User: The target is a response regulatory domain-containing protein from Herpetosiphon.

Target sequence: MATILAIDDSGLMQAFWVRILSRSQHTVVTVSSGDEMRAALTTLHPQLIFLDLSFPGENGFELLQQLRGYSQCLDIPVIAVSGYAGEDTRQACREAGFTDFLAKPFSLAELRSILTRYIENLTQLRALTR

Starting minibinder sequence: HPTPEEEKAIVEVLYPQRLAKAKALIELTKRKVREAEAAGDEAKARRLKAYLRDAHTVRDYLIFWHKHGELNFETIGILYELYQELKALVEAE

Modelled complex:
């Protein structure tokens, strides 16, 4: 079981994240702003972060920089979530230091692949290297 | 409980109905945005524009999950619950 933080300004999208991840045994926490993100990080230790880039009034690349300013977040995978899936956007996300990219709309298979790669495989790898 | 074949058949009947509902919600929300702007109610217009984005999201996931074979009783149900919540918010404005 891991804690997943979803950063998305839409209440509907927050409900969407909770419902699509409800089949996992992971805890999902949603926040709607940079202020809520910063408040949550005072106590929360996420293992995976989804950061929606479609914020009116906030810059997702700046939020990533702020996340990386927290020592507990230096090694946390941060997945860019965007409706703009062109190669320029993907390249900008790679250069900014996003771990991976999830284009909206996304398939459940793509979401599952990210969960497996960044949460579940790391747990299995640790068990094997005891 | 229905077989996978029965589930697929039911989903194929529901899909065009749910898509039509999502499209109708988009048009209703667009009309309400225009009305709020004409009345000078900027806070209502901002809320309705956010709801309009959410309505497009519901439509887009319906289409995408249907195209990729991921629309089933669970996923069409998730989208319908979100649609119903959004419709209530839009109609309350």
């Amino acid at each position: 079981m891991a804690t997943i933080l979803a950063i998305d300004d839409s209440g509907l999208m927050q409900a969407f994240w909770v419902r699509i991840l409800s089949r996992s045994q992971h805890t999902v926490v949603t926040v709607s702003s940079g202020d809520e993100m910063r408040a949550a990080l005072t106590t929360l230790h996420p293992q995976l972060i989804f950061l929606d880039l479609s914020f009116p009034g906030e810059n997702g690349f700046e939020l990533l920089q702020q996340l990386r300013g927290y020592s507990q977040c230096l090694d946390i995978p941060v997945i860019a979530v965007s409706g703009y899936a062109g190669e320029d956007t993907r390249q900008a996300c790679r250069e900014a230091g996003f771990t991976d990219f999830l284009a909206k709309p996304f398939s459940l298979a793509e979401l599952r692949s990210i969960l497996t790669r960044y949460i579940e495989n790391l747990t299995q790898l640790r068990a094997l290297t005891r | 409980h229905p077989t996978p074949e029965e589930e697929k058949a039911i989903v194929e009947v529901l899909y065009p109905q749910r898509l039509a509902k999502a499209k109708a919600l988009i048009e209703l929300t667009k009309r309400k945005v225009r009305e709020a702007e004409a009345a000078g109610d900027e806070a209502k217009a901002r809320r309705l524009k956010a709801y309009l984005r959410d309505a497009h999201t519901v439509r887009d996931y319906l289409i995408f999950w249907h195209k990729h074979g991921e629309l089933n009783f669970e996923t069409i149900g998730i989208l319908y619950e979100l649609y119903q919540e959004l419709k209530a918010l839009v109609e309350a404005e």

Expert: All structures and binding changes discussed here are a computational model's predictions, not observations.

User: What does W65->F do, in the binder's second helix?

Expert: Predicted binding stays about the same. W65 packs against the target's F16 and L108 and hydrogen bonds to the backbone of target F106. Phenylalanine keeps the packing but has no ring NH to donate that bond, which suggests the packing matters more. The starting design remains the current lead.

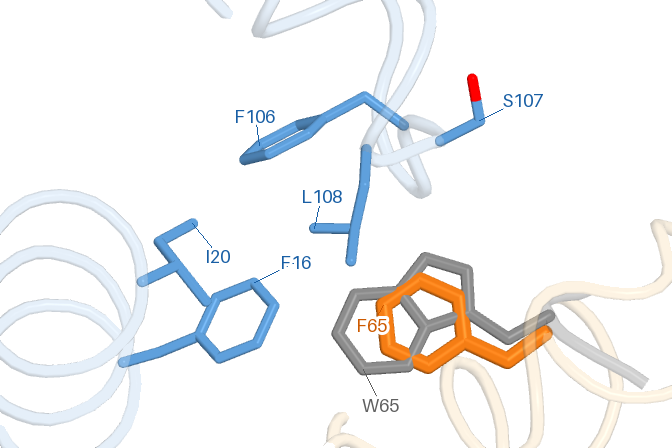
W65->F beside target F16, I20, F106, S107 and L108, with the old side chain gray, the new one orange and target residues blue. Each close-up shows one of several predicted models, with close polar atoms joined by dashes; the text goes by what most predictions agree on, which may be fewer bonds.

User: What about D54->H in the second helix together with L82->F in the third?

Expert: This variant is predicted to bind worse and is dropped. H54 keeps the aspartate's contact with target L12 and hydrogen bond to target S10, and also reaches M13. F82 stays against the target's L12 and F16 but trades A15 and R19 for M13. The ring may fit less well than leucine, though either substitution could be responsible.

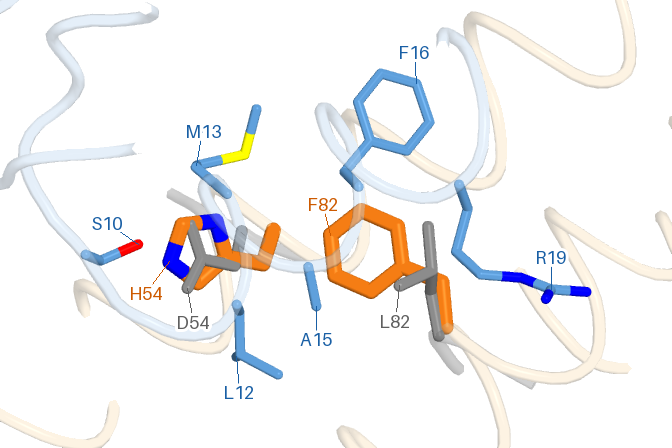
L82->F and D54->H with target S10, L12, M13, A15, F16 and R19.

User: And R53->Q in the second helix, with L86->K in the third?

Expert: The pair comes out behind in the prediction, so neither is kept. Neutral glutamine loses R53's salt bridge to target D9 and finds no stable partner. K86 rests against target L12, which the leucine only grazed, while binder L82 loses the target's A15 and R19. Either loss could contribute.

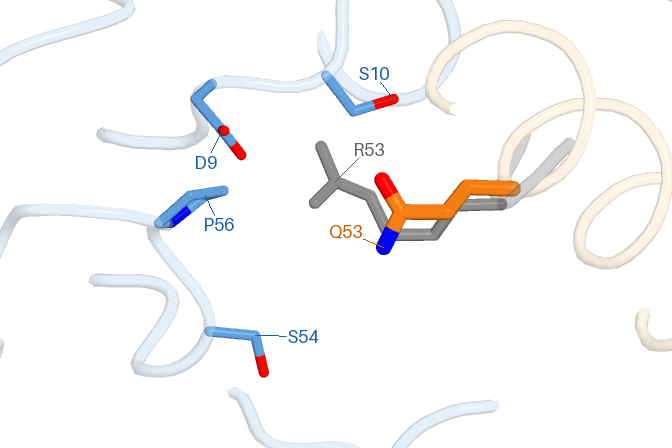
R53->Q with target D9, S10, S54 and P56.

User: What happens with F64->V, in the second helix?

Expert: It is predicted to bind better and becomes the current lead. F64 lies against the target's P105, F106 and S107 loop, and valine keeps P105 and S107 while giving up F106. New contacts appear elsewhere: binder D60 with target P105, binder H68 with target S107, and binder L86 with target L12. The smaller side chain may let the helix settle closer to the loop.

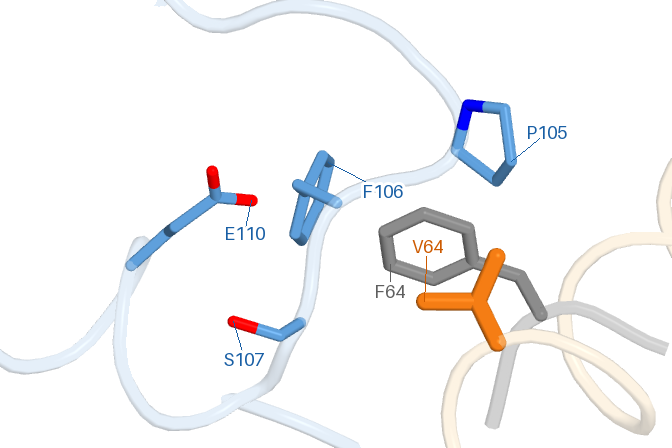
F64->V with target P105, F106, S107 and E110.

User: How does I63->L fare, right next door?

Expert: The prediction is essentially unchanged, and I63 stays. Neither side chain makes lasting contact with the target, so exchanging these similar hydrophobic residues probably leaves the interface undisturbed.

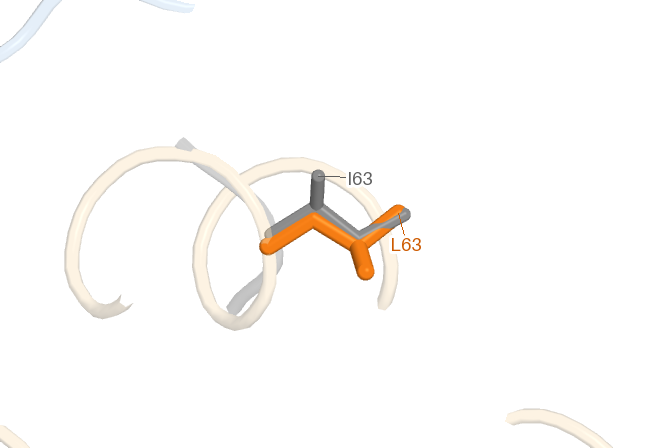
I63->L, with no target residue near enough to be drawn.

User: What about E74->V, in the third helix?

Expert: It comes out level with the current lead and is not adopted. E74 both lies against target R23 and forms a salt bridge with it, whereas valine keeps only the packing. The charge pair seems to add little, perhaps because water competes for it.

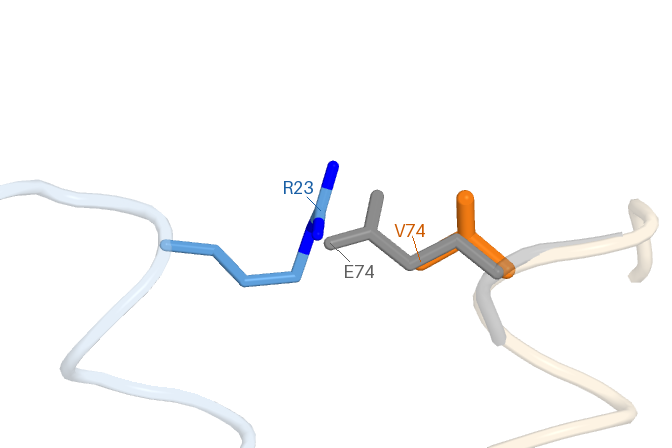
E74->V with target R23.

User: And I78->Y, a turn further along?

Expert: That variant is predicted to bind far worse. I78 packs against target R19, but tyrosine only brushes the target's R19 and R23. Binder L82 also loses target A15, and binder E85 loses its salt bridge to R19. The long ring may displace this helix or the arginine. I78 stays.

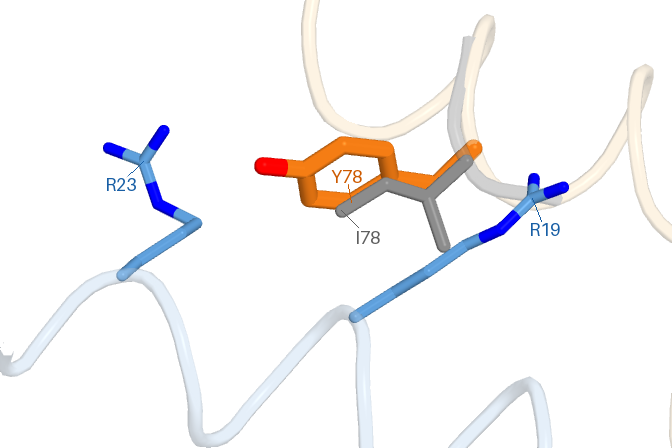
I78->Y with target R19 and R23.

User: What does I78->W do?

Expert: Tryptophan comes out behind in the prediction, though less severely than tyrosine. It keeps the contact with target R19 and adds the target's I20 and R23, yet binder L82 again loses A15 and binder E85 its salt bridge. The extra packing may partly offset the disturbance, but both results suggest that a large ring suits this position poorly. The current lead keeps isoleucine.

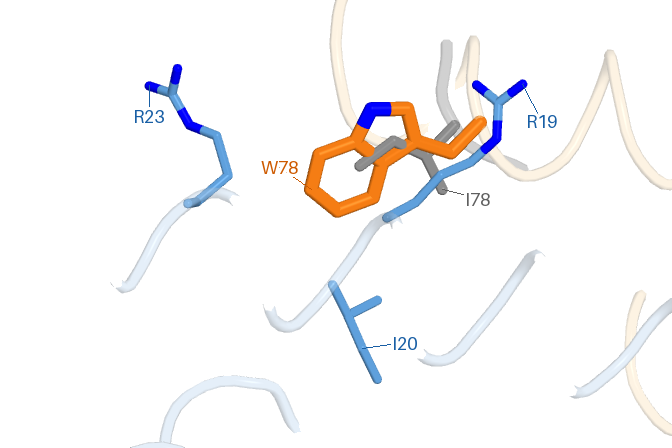
I78->W with target R19, I20 and R23.

User: How about R53->L with L79->A, in the third helix?

Expert: Predicted binding is far worse, and the variant is discarded. In the current lead, R53 only grazes target S54 and L79 only grazes target F16, and neither replacement keeps a steady contact. Such small changes do not explain so large a drop. L79 might support the binder's own helix packing, but its effect cannot be separated from that of R53.

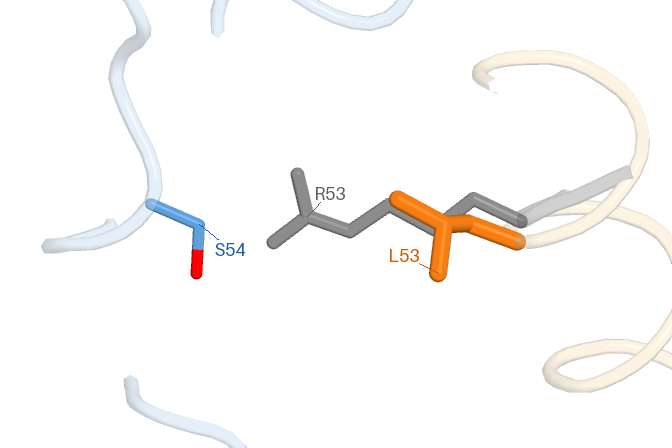
R53->L with target S54.

User: What about Y61->W in the second helix and T75->V in the third?

Expert: Together they are predicted to bind worse, so both are left out. Y61 sits against the target's F16, P105 and F106, and tryptophan keeps F16 and P105 but exchanges F106 for M13. V75 touches target L108 just as threonine does. Binder T57 and V58 gain target L12 while binder L86 loses it. The larger ring may shift the fit, though valine could also contribute.

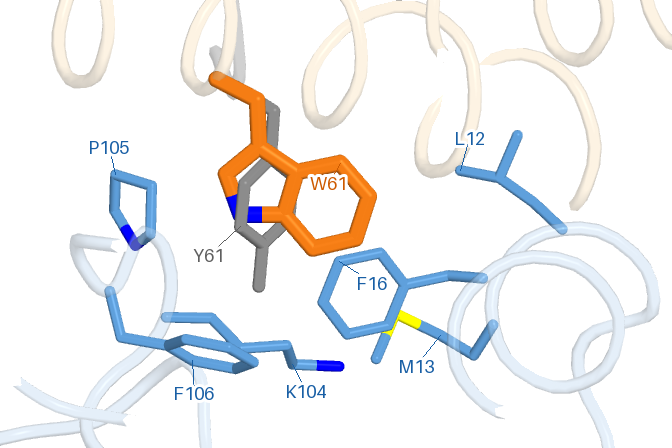
Y61->W with target L12, M13, F16, K104, P105 and F106.

User: And Y61->K combined with L82->K?

Expert: This one falls far behind in the prediction and is dropped. Y61 covers the target's F16, P105 and F106, and L82 covers its L12, A15 and F16. With the lysines, the model cannot place the binder reliably, so their contacts are unknown. Burying charges against this hydrophobic surface is probably costly, although the share of each is unclear.

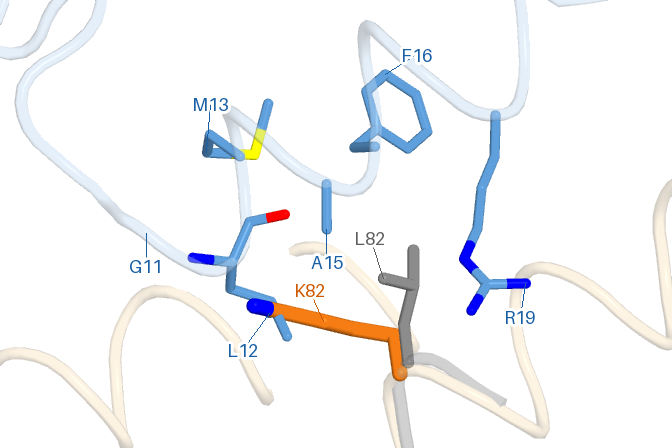
L82->K, with the variant laid onto the earlier design's pose, beside target G11, L12, M13, A15, F16 and R19.

User: What happens with W65->A?

Expert: Alanine is predicted to bind far worse, and W65 stays. In the current lead, tryptophan packs against the target's F16, I20 and L108 and bonds to its F106 backbone. Alanine loses all of this, and binder V64 loses target S107. Binder R53 regains its salt bridge to target D9, and binder T57 and V58 reach target L12, without making up the difference. Since phenylalanine is tolerated in the starting design, the missing bulk is the likelier cause than the missing hydrogen bond.

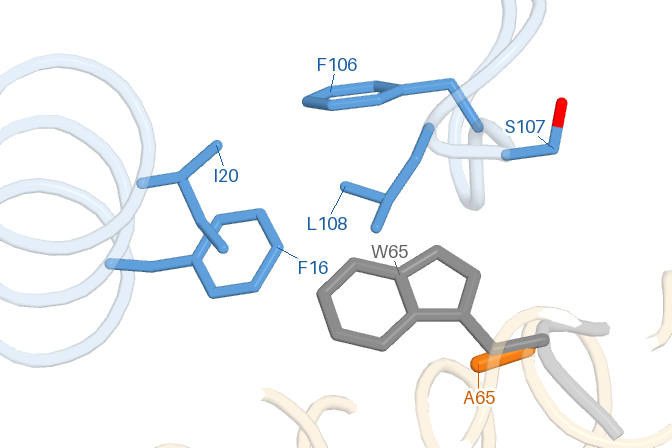
W65->A with target F16, I20, F106, S107 and L108.

User: How does E74->D compare?

Expert: It is predicted to bind about as well as the current lead, which is retained. The shorter aspartate keeps the charge but gives up the salt bridge and hardly reaches target R23. Together with the valine result, this suggests that little depends on that contact.

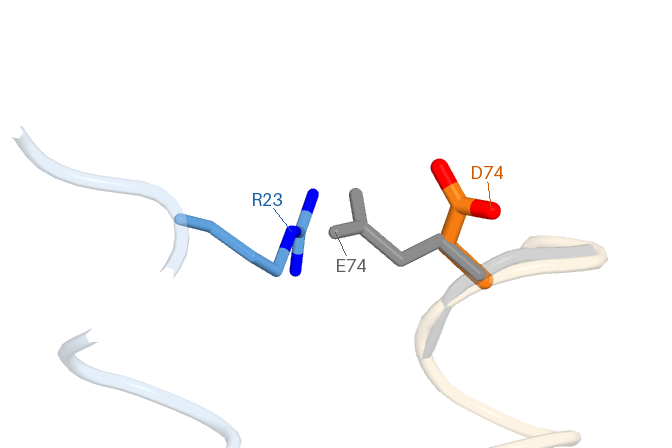
E74->D with target R23.

User: What about Y61->F with E81->Q, in the third helix?

Expert: This variant comes out ahead in the prediction and becomes the current lead, with both substitutions carried forward. F61 keeps the tyrosine's contacts with target F16, P105 and F106. Q81 still lies against target R19, with a hydrogen bond replacing the salt bridge. Binder T57 and V58 gain target L12, and binder I78 gains target I20. Shedding a hydroxyl may suit the nonpolar patch, and binder E85 still offers R19 a countercharge, but neither substitution can take the credit alone.

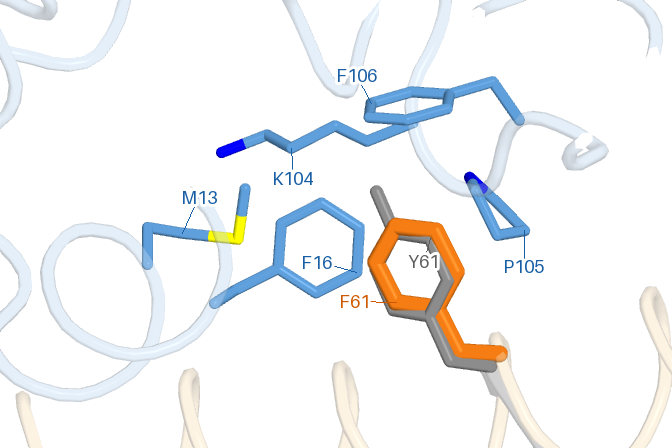
Y61->F with target M13, F16, K104, P105 and F106.

User: And E74->D on this new lead?

Expert: Once more there is no appreciable change in predicted binding. Aspartate again loses glutamate's salt bridge and packing, only skimming target R23, so the position appears tolerant here too. E74 remains.

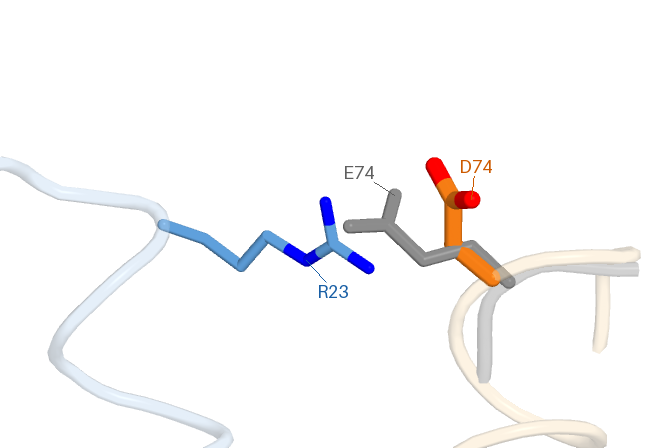
E74->D beside target R23.

User: What do D54->S and E70->Q do, the latter in the loop between the second and third helices?

Expert: They are predicted to bind far worse and are not kept. Serine still touches target L12 but loses D54's hydrogen bond to target S10. E70 packs against the target's S107 and L108 and bonds to the backbone of L108 and A109, whereas glutamine holds only L108. Binder T57 and V58 lose target L12, and binder T75 loses L108. A carboxylate suits the free backbone NH groups at the start of a helix, so neutralizing E70 may be costly, but the change at 54 could matter too.

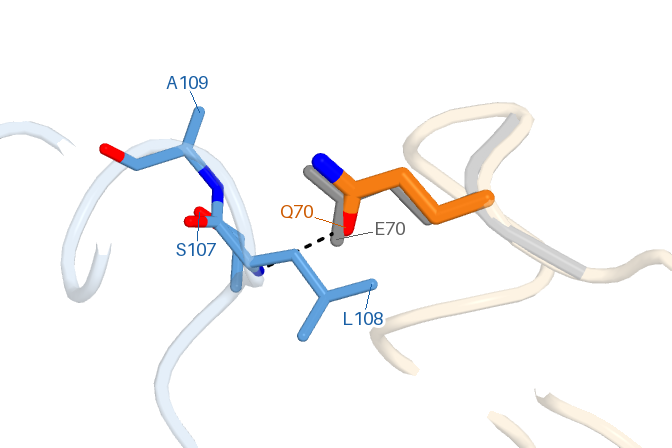
E70->Q with target S107, L108 and A109.

User: How about D54->E with W65->F?

Expert: The prediction puts this variant level with the current lead, which stands. E54 keeps the S10 bond and L12 contact on the target, packs against S10, and adds bonds to the backbone of G11 and L12. F65 keeps the target's F16, I20, S107 and L108 but loses the F106 bond. Binder F61 gains target M13, while binder T75 loses target L108 and binder Q81 lets go of target R19. The gains and losses may cancel.

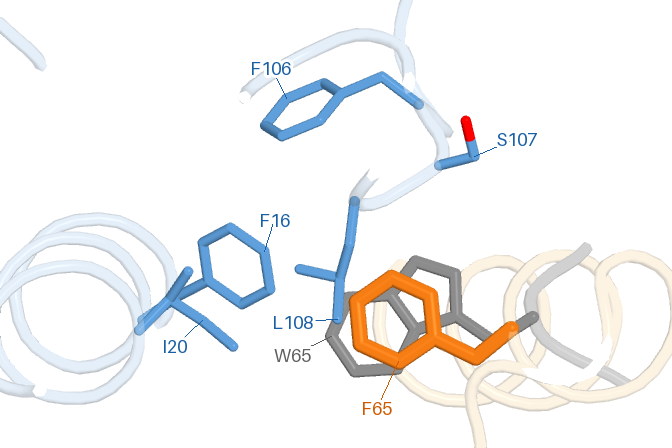
W65->F with target F16, I20, F106, S107 and L108.

User: And E70->R together with E74->Q?

Expert: The pair comes out far behind in the prediction and is set aside. E70 bonds to the target's L108 and A109 backbone and E74 pairs with target R23, but the variant has no dependable modelled arrangement from which to read new contacts. Because position 74 tolerates valine and aspartate, suspicion falls on R70, which cannot accept hydrogen bonds as glutamate does. That remains an inference.

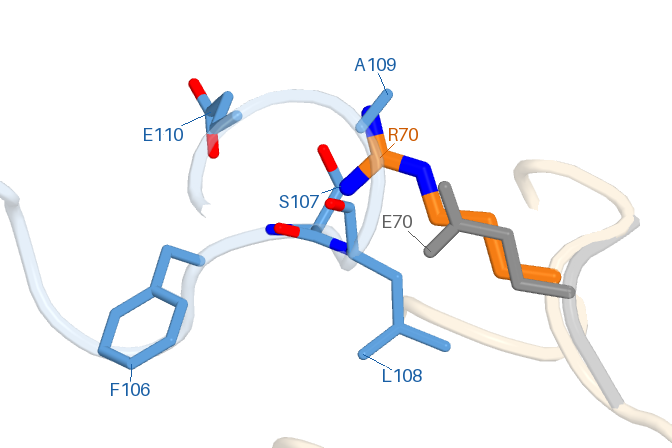
E70->R, with the variant laid onto the earlier design's pose, beside target F106, S107, L108, A109 and E110.

User: What about D60->L with F61->D, both in the second helix?

Expert: This variant is predicted to bind far worse, so the current lead is unchanged. D60 rests against target P105, and F61 against the target's F16, P105 and F106. After the substitutions, the binder's placement is too uncertain to assign contacts. Replacing the ring with a charge on a hydrophobic patch is a plausible cause, although L60 may share the blame.

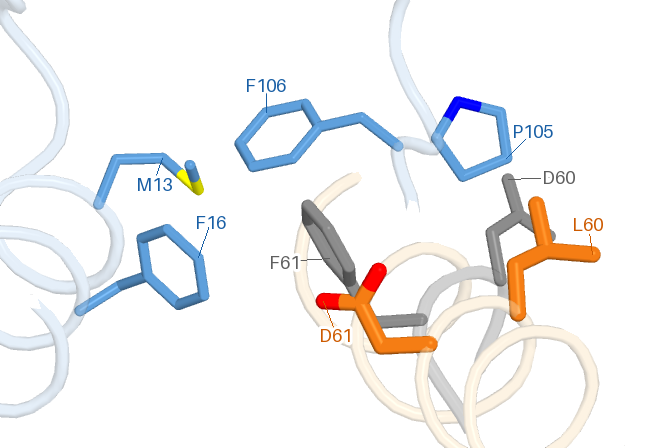
F61->D and D60->L with target M13, F16, P105 and F106.

User: Which design is best overall?

Expert: The one carrying F64->V, Y61->F and E81->Q. It is predicted to bind far better than the starting design, and its interface is modelled with confidence.

Final sequence: HPTPEEEKAIVEVLYPQRLAKAKALIELTKRKVREAEAAGDEAKARRLKAYLRDAHTVRDFLIVWHKHGELNFETIGILYQLYQELKALVEAE

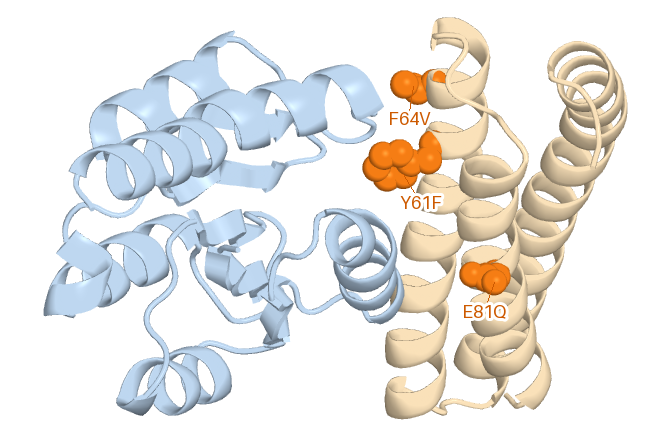
The whole final complex, with the target pale blue, the binder pale orange and side chains that differ from the start as orange spheres.

User: What does this target want from a binder?

Expert: The predictions favor nonpolar coverage of the surface around target F16, from L12 and I20 across to P105, F106 and L108. On the binder, that means a large aromatic at 65, either tryptophan or phenylalanine, and an aromatic at 61, where the best design has phenylalanine. Beside them, compact hydrophobic residues are preferred: valine at 64, isoleucine at 78 and, on evidence from paired substitutions, leucine at 82.

Around that patch, the predictions favor glutamate at binder position 70 for the target's L108 and A109 backbone, and aspartate or glutamate at 54 for target S10, though neither position is changed alone. Binder Q81 and E85 provide polar partners for target R19. Binder position 74 is tolerant, and 63 accepts a conservative swap.

The predictions argue against shrinking binder position 65 to alanine or putting large rings at 78. Less directly, they warn against charges at 61 and 82, removing the acid at 70, and replacing R53 and L79 together, even though those residues barely meet the target.